At the centre of this site sat an alanine, a side chain of just one methyl group, with all three helices of a 73-residue minibinder gathered nearby. It belonged to our target, NGG1p interacting factor NIF3, or possibly one domain of that protein. Every structure and binding effect I describe was computed, and none was measured.

The target sequence: MDLVKIVIYTPSDYANSIRSVLAEAGAGNIGNYDSCSFSSKGVGRFRPLDGSSPHTGNIHEITEVDEERIETICPRDKAPDIISKVKAAHPYEEPAIDVYPLLDL

The starting binder: SSAAAITAIAKVFLENWGKIQPENREKFLRRRLSVFSDEELERFREAVVENGEGYEEDAAEILAVADEILRER

A model of the two together, with the target as the first chain:
């Protein structure tokens, strides 16, 4: 089975919403459990540039935001649709979303 | 399911609409809804209606933008 890990960074006040979208889109199914994920708290850091419409912060200023790093798994063939749905719900214009292949050992 | 994910997204917009500056709301919604097919956008509209109790004014604003996008397609 081709599984991937999806990692999403989100402002903390959207984290529950993003977890709900992930689960409803089909991520986090492990055996007879659904909605499986792991989340860690951290600080997102970025500087918005000309042409952006930042959710948080000001253009040309370093911005730090309390965020959660949410990770879950899904079949590789479901990942594009899951990511599309997460992007639709995400407060950032360019959300950081990483996908990693998992070995089947 | 796809339908359940669309419903979850509609709830995100309803619950967080007030956090978006009024002048940015249409642009914000259009950018996020651009990834939806026509069928998904129709489902989104239905979900906003079905889950809009307690958010009637916000739902009306969201629906107006979604309706305009569908008319443009």

That alanine was the target's Ala88, and the binder met it with Ile9, Arg32 and Phe36. The binder's first helix lay across the target's Tyr14, Val21, Glu24 and Lys85, while its second reached the target loop running from His90 to Glu94. Each candidate carried one or two swaps in the binder and was compared with the parent sequence, meaning the best design up to that point.

We began with valine 35 to threonine, and the variant's predicted engagement with the target faded sharply. Val35, in the binder's second helix, had only grazed the target's Ser84 and Ala88, and with threonine the complex could not be placed reliably. A hydroxyl may have been unwelcome where a methyl had been, but such light contacts hardly explained so large a loss.

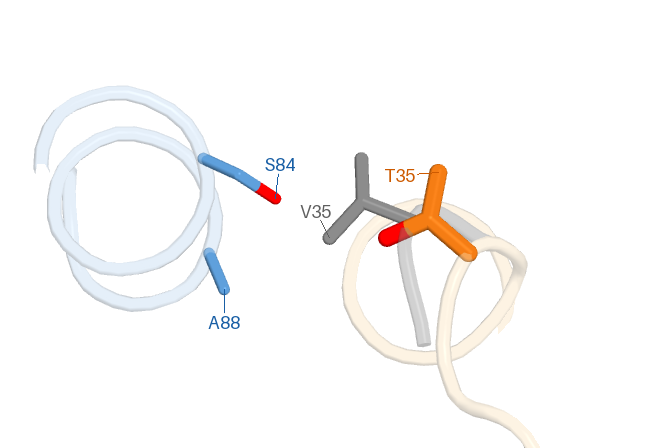
Valine 35 to threonine beside the target's Ser84 and Ala88, with the old side chain gray, the new one orange and target residues blue. In every panel, a dashed line is a polar contact in that particular model; a bond that most other predictions lack is treated as absent in the text.

If I had to sum up the prediction for alanine 4 to glycine in a word, it would be neutral. Ala4, in the first helix, had rested against the target's Glu24. Glycine hardly reached it, and the binder's Ala8 lost its contact there too. That packing seemed to be worth little, and the parent sequence stayed.

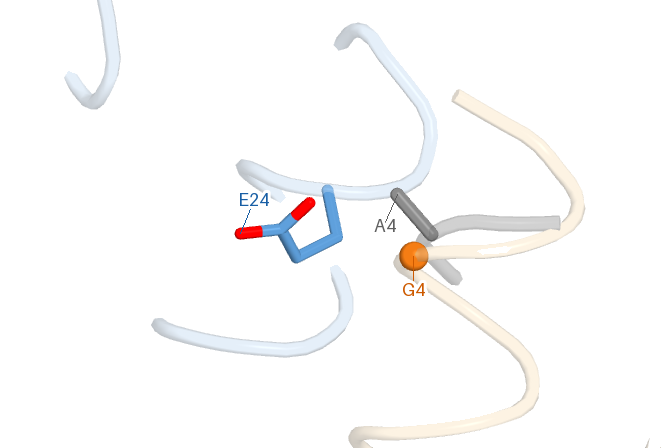
Alanine 4 to glycine next to the target's Glu24.

With glutamate 15 to alanine, the computed affinity for the target increased. Glu15, also in the first helix, had just brushed the target's Ser17, and alanine made no lasting contact, so the contacts offered no explanation. Alanine does favor helices, and removing a negative charge may have helped near the target's Asp13. This became the parent sequence.

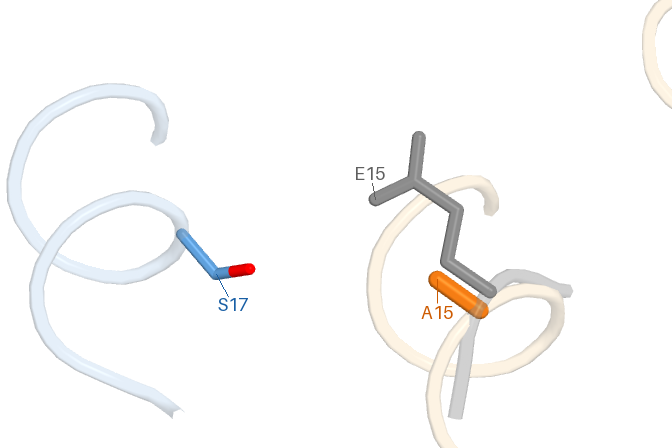
Glutamate 15 to alanine near the target's Ser17.

Phenylalanine 36 to leucine in the binder was expected to lower affinity substantially. From the loop after the second helix, Phe36 had pressed on the target's Ala88. Leucine only skimmed that residue and the target's Lys85, although the binder's Val35 now leaned on Ala88. I inferred that a broad, flat ring covered this patch better than a smaller, branched side chain. We kept phenylalanine.

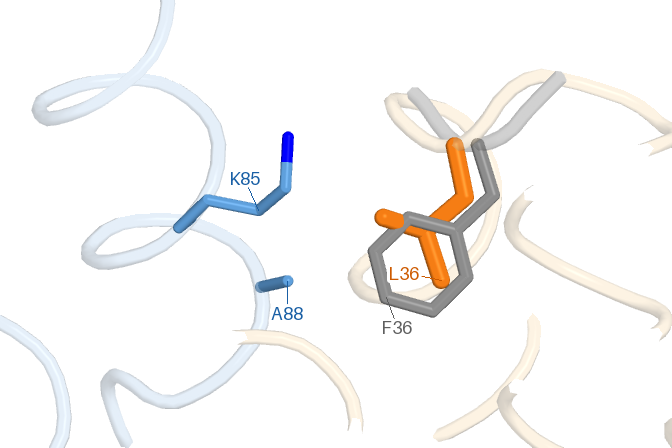
Phenylalanine 36 to leucine by the target's Lys85 and Ala88.

The glutamate 40 to aspartate swap boosted predicted affinity. In the third helix, Glu40 had formed a salt bridge with the target's Lys85 while sitting close to the like charge of the target's Asp81. Aspartate, one carbon shorter, gave up both and scarcely met Lys85. Escaping the repulsion may have been worth more than the salt bridge, and Asp40 was carried forward.

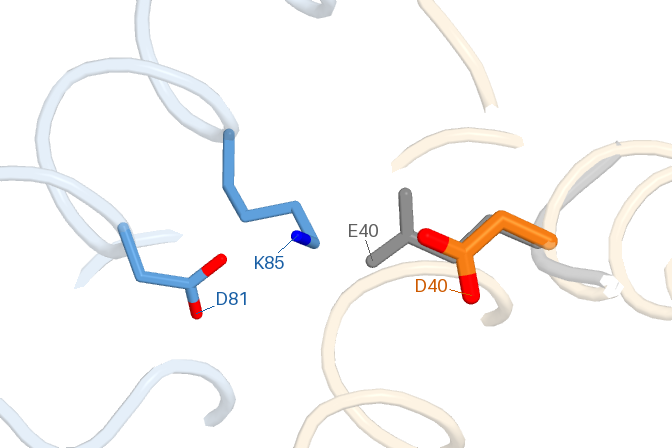
Glutamate 40 to aspartate with the target's Asp81 and Lys85.

The next candidate paired serine 2 to asparagine with phenylalanine 13 to tyrosine, and its modelled effect was favorable for binding. Both lay in the first helix. Ser2 had been in faint contact with the target's Lys85, and asparagine hydrogen-bonded to it. Tyr13 kept the phenylalanine's packing on the target's Ala88 and added a hydrogen bond to that residue's backbone, as its hydroxyl allowed. Either could have helped, and both entered the parent sequence.

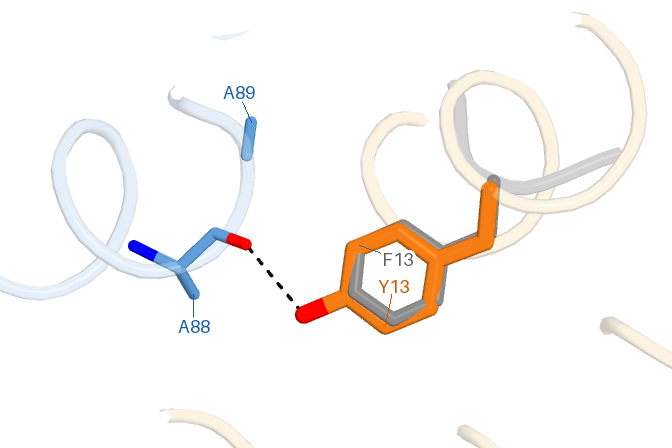
Phenylalanine 13 to tyrosine beside the target's Ala88 and Ala89.

For isoleucine 9 to glutamine, engagement with the target was predicted to weaken greatly. Ile9, midway along the first helix, had nestled among the target's Val21, Lys85 and Ala88. Glutamine retained only a trace of contact with Ala88, and the binder's N-terminal end lost its hydrogen bonds to the target's Glu24 and Lys85. New bonds from the binder's Asn16 and Lys19 did not compensate. A polar amide probably fitted this greasy hollow poorly, and Ile9 stayed.

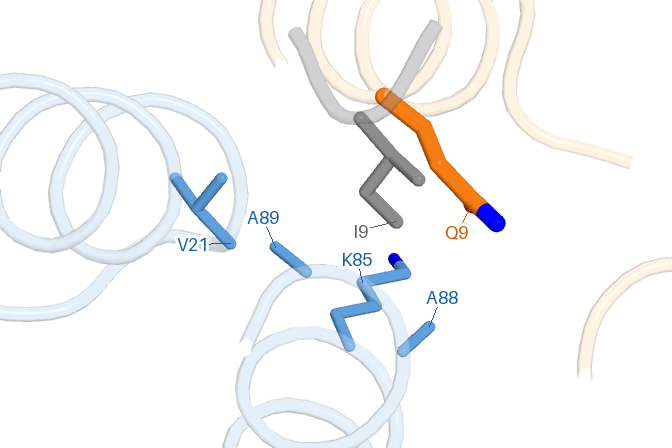
Isoleucine 9 to glutamine among the target's Val21, Lys85, Ala88 and Ala89.

My one word for the computed effect of threonine 7 to alanine would be unchanged. Although it was part of the first helix, this position made no sustained contact with the target as either residue. The interface apparently asked little of it, and we retained threonine.

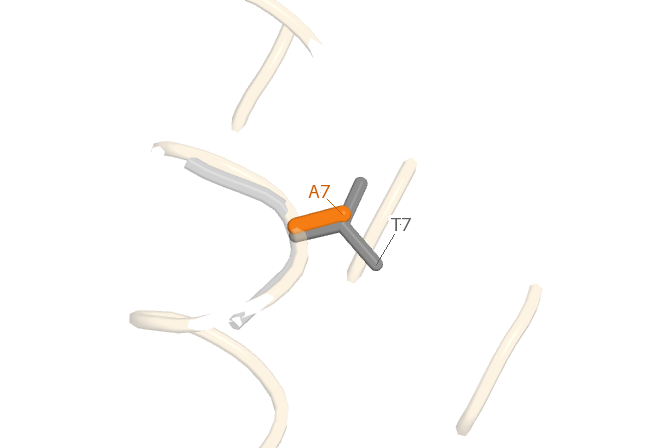
Threonine 7 to alanine, with no target residue close enough to be drawn.

In the case of alanine 5 to leucine, modelled affinity decreased steeply. Leucine touched the same target residues as alanine had, namely Glu24, Ala25 and Lys85, but its neighbors in the first helix suffered. The binder's Ser1 and Asn2 lost their hydrogen bonds, and Ala8 came off the target's Val21, while Lys19 and Lys27 gained contacts farther away. The extra bulk seemed to prop up this end of the helix, so alanine remained.

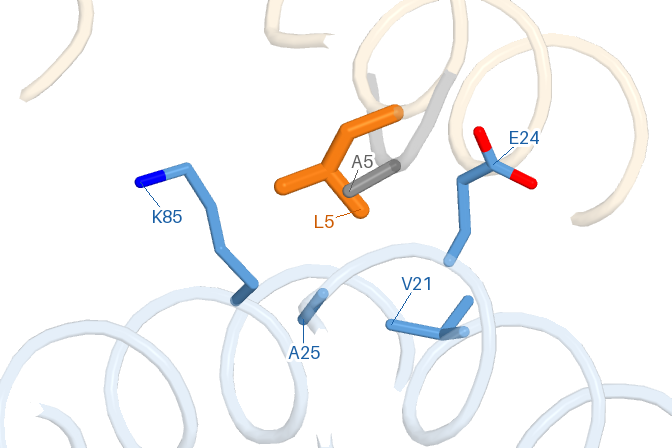
Alanine 5 to leucine against the target's Val21, Glu24, Ala25 and Lys85.

Valine 12 to alanine was expected to leave affinity about intact. Val12, farther along the first helix, had lain against the target's Tyr14, Ser17 and Ala89, and alanine just grazed the latter two. Meanwhile the binder's Asn16 hydrogen-bonded to the target's Ser17, and its Lys19 to the backbone of the target's Asp13. Those bonds may have offset the lost packing. With no clear gain, the parent sequence kept valine.

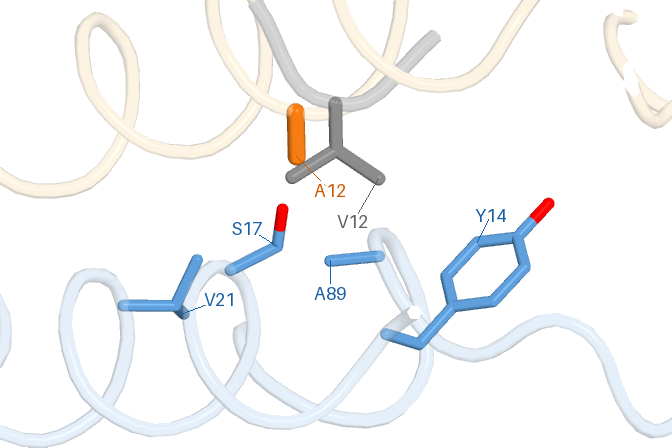
Valine 12 to alanine facing the target's Tyr14, Ser17, Val21 and Ala89.

Together, alanine 3 to lysine and glutamate 39 to arginine severely compromised predicted affinity. These positions, in the first and third helices, had no persistent contact with the target before or after, and the only gain was the binder's Phe28 settling on the target's Pro91. The contacts did not account for the result. Added positive charge might have disturbed the binder or its approach to the target, but I could not single out either swap, and neither was kept.

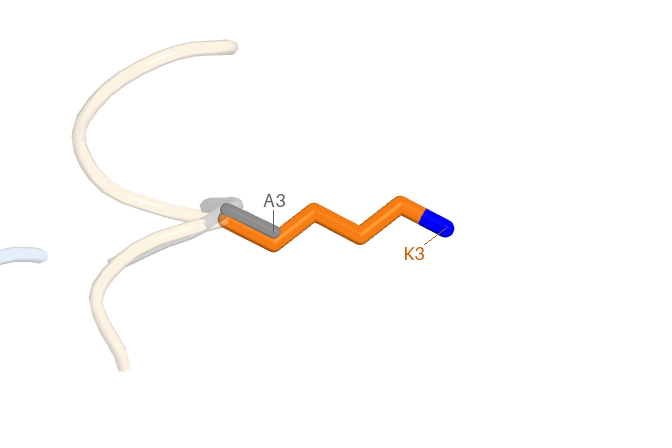
Alanine 3 to lysine, with no target residue within drawing range.

Another candidate combined alanine 4 to glycine with phenylalanine 36 to leucine, and the computed effect was strongly unfavorable for binding. Glycine again lost most of its contact with the target's Glu24, though this time leucine did pack against the target's Ala88. The binder's Arg31 also replaced Lys27 in a salt bridge with the target's Glu93. Tried separately on earlier parents, glycine had been neutral and leucine costly, so the missing ring was the likelier cause. We adopted neither.

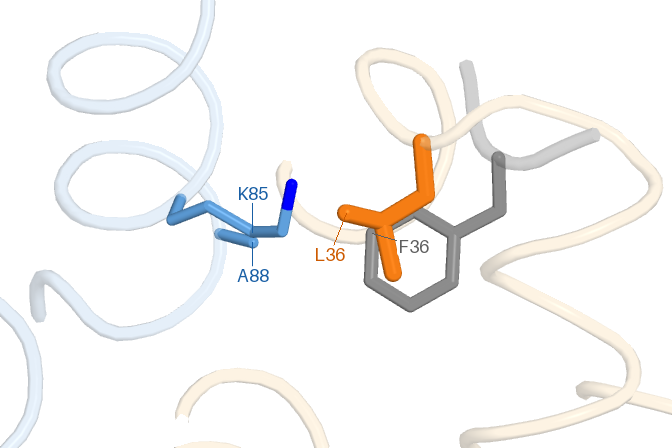
Phenylalanine 36 to leucine alongside the target's Lys85 and Ala88.

With isoleucine 20 to glutamine and arginine 32 to asparagine, the variant's predicted engagement fell away markedly. Ile20, in a loop, had brushed the target's Tyr14 and His55, and glutamine brushed only Tyr14. Arg32 had stretched from the second helix across the target's Ala88 to hydrogen-bond with the backbone of His90, Pro91 and Tyr92. Asparagine packed on Ala88 and bonded to its backbone, but fell short of that loop. Salt bridges to the target's Glu93 and Glu94 went too. I suspected the lost arginine, though no candidate isolated it, and the parent sequence stood.

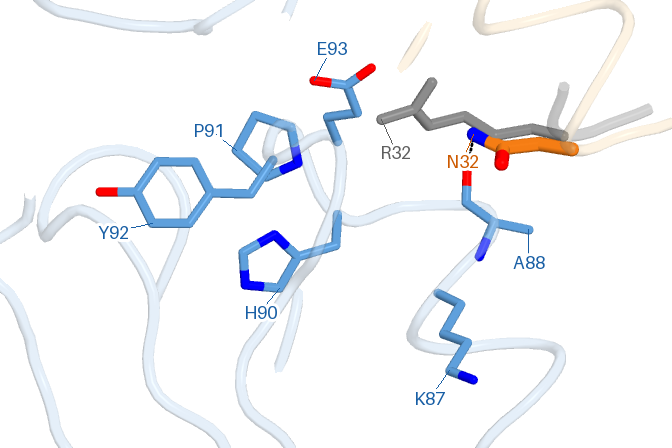
Arginine 32 to asparagine near the target's Lys87, Ala88 and His90 through Glu93.

Summed up in a word, the prediction for valine 12 to isoleucine was worse. Isoleucine still met the target's Tyr14 and Ser17 but lost Ala89, and the binder's Ala8 and Ile9 both parted from the target's Val21. Since alanine had been tolerated here, I read this as a limit on size, with one extra carbon enough to unseat the helix. Valine stayed.

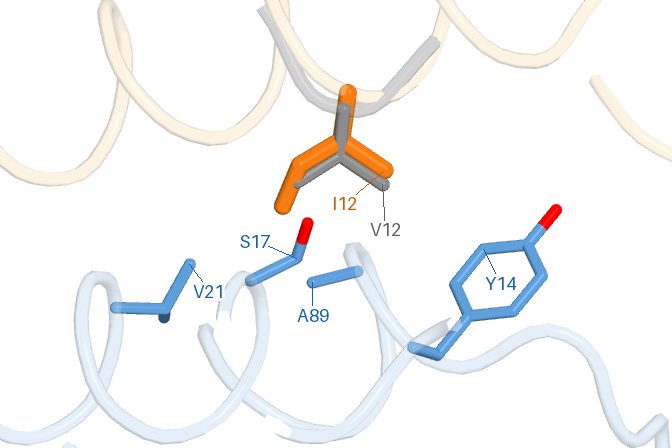
Valine 12 to isoleucine amid the target's Tyr14, Ser17, Val21 and Ala89.

When we took valine 12 to tyrosine, the expected affinity dropped a long way. The model found no dependable arrangement of the complex, so there were no new contacts to read. A large ring presumably could not fit where valine had sat between the target's Tyr14, Ser17 and Ala89, which agreed with the other swaps at this position. The candidate was set aside.

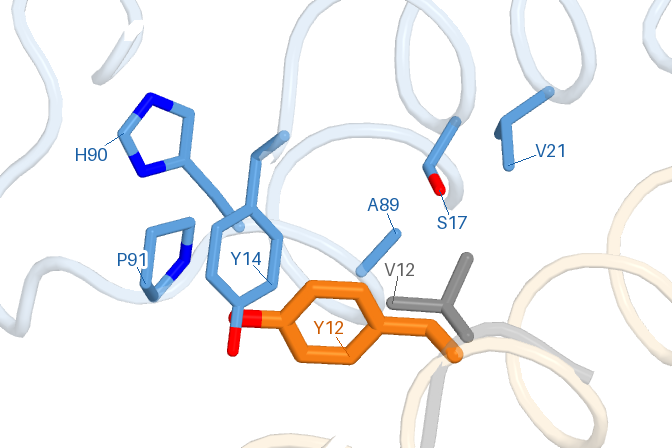
Valine 12 to tyrosine, laid onto the earlier design's pose, with the target's Tyr14, Ser17, Val21, Ala89, His90 and Pro91.

Isoleucine 9 to leucine was expected to reduce affinity heavily. Leucine kept the target's Ala88 and picked up Ala89, but let go of Val21 and Lys85. The binder's Ala5 also lost the target's Glu24, and its Val12 lost Tyr14, despite new contacts from Asn16 and Lys19. Leucine is as large and about as greasy as isoleucine but branches one carbon farther out. Taken with the glutamine result, this suggested that the hollow needed the right shape as well as a nonpolar side chain. We kept Ile9.

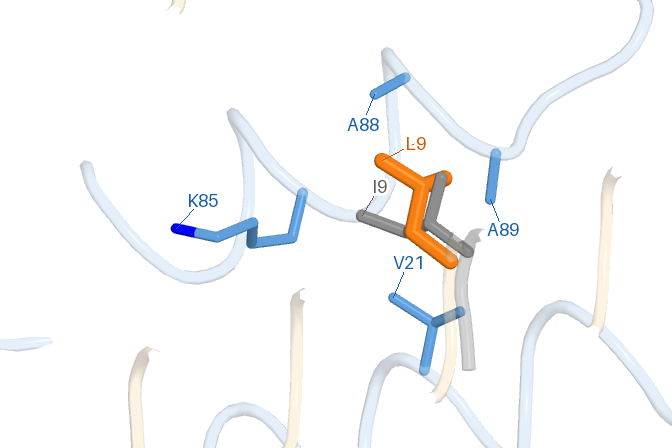
Isoleucine 9 to leucine among the target's Val21, Lys85, Ala88 and Ala89.

The pairing of serine 1 to tyrosine with lysine 27 to glutamine largely spared modelled affinity. At the binder's tip, tyrosine traded the serine's backbone hydrogen bond to the target's Glu24 for packing on Ala25 and Gly26 and a hydrogen bond to Asn29. In the second helix, glutamine kept the lysine's hydrogen bond to the target's Ser53 but, being uncharged, lost the salt bridge to Glu93. The binder's Arg31 also lost its polar links to the target's Glu93 and Glu94. Gains and losses may have cancelled, and the parent sequence was unchanged.

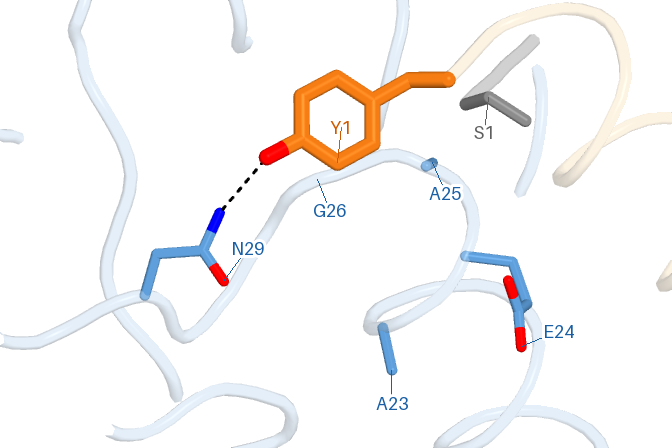
Serine 1 to tyrosine beside the target's Ala23, Glu24, Ala25, Gly26 and Asn29.

For alanine 4 to asparagine, the predicted effect on binding was neutral. Asparagine lay against the target's Glu24 much as alanine had. Along with the glycine result, this suggested an edge position with room for either a smaller or a modestly larger residue. Alanine remained.

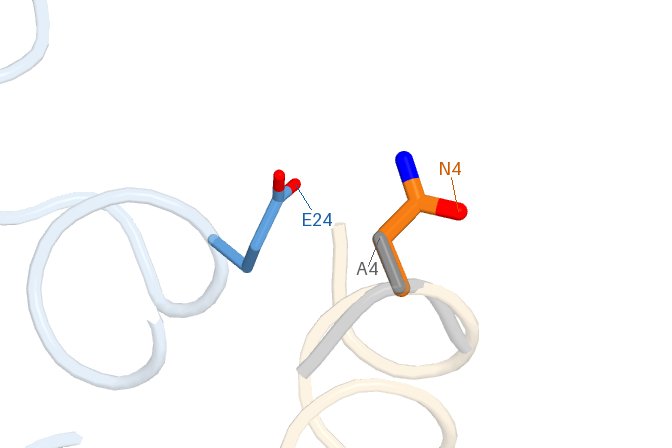
Alanine 4 to asparagine next to the target's Glu24.

With alanine 8 to leucine, computed engagement with the target declined sharply. Leucine kept the alanine's contacts with the target's Val21 and Glu24 and added Ser20. But the binder's Ile9 lost Val21, and its Val12 lost the target's Tyr14 and Ser17, which gains at the binder's Ser1, Asn16 and Phe28 did not make up for. As at position 5, a larger side chain seemed to wedge the first helix away from the target, and we did not keep it.

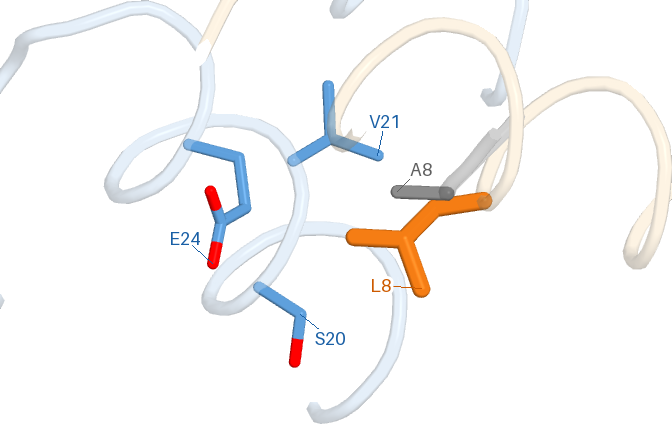
Alanine 8 to leucine against the target's Ser20, Val21 and Glu24.

The best design overall therefore carried serine 2 to asparagine, phenylalanine 13 to tyrosine, glutamate 15 to alanine and glutamate 40 to aspartate. It was predicted to bind far better than the starting design, and its interface was modelled with confidence.

The final binder: SNAAAITAIAKVYLANWGKIQPENREKFLRRRLSVFSDEDLERFREAVVENGEGYEEDAAEILAVADEILRER

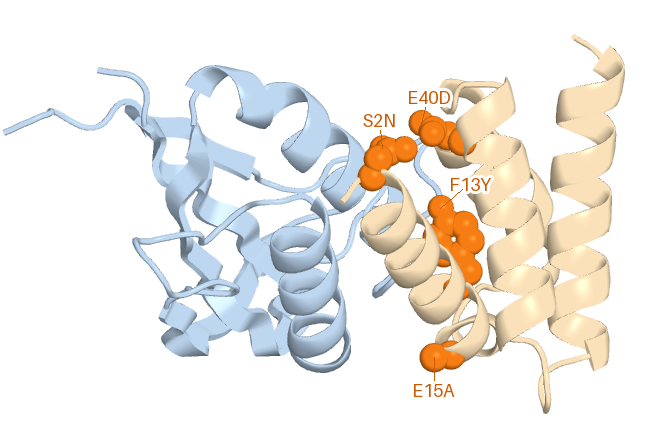
The whole final complex, with the target pale blue, the binder pale orange and the side chains that differ from the start shown as orange spheres.

So what did this target want? The predictions favored a first helix lying close against it, with small alanines at binder positions 5 and 8, isoleucine at 9 between the target's Val21, Lys85 and Ala88, and nothing larger than valine at 12. Around the target's Ala88 they favored phenylalanine at binder position 36, with valine beside it at 35. Binder positions 4 and 7 tolerated the swaps we tried.

Among polar contacts, the predictions favored hydrogen bonds from the binder's Asn2 to the target's Lys85, from Tyr13 to the backbone of the target's Ala88, and from a long Arg32 to the target's backbone at His90 through Tyr92, although each of these positions was tested only in a paired swap. They also preferred alanine at 15, and the shorter aspartate at 40, clear of the target's Asp81. What they argued against was extra bulk beneath the first helix, a polar or differently branched residue at 9, threonine at 35, losing the ring at 36, and adding positive charge at 3 and 39 together.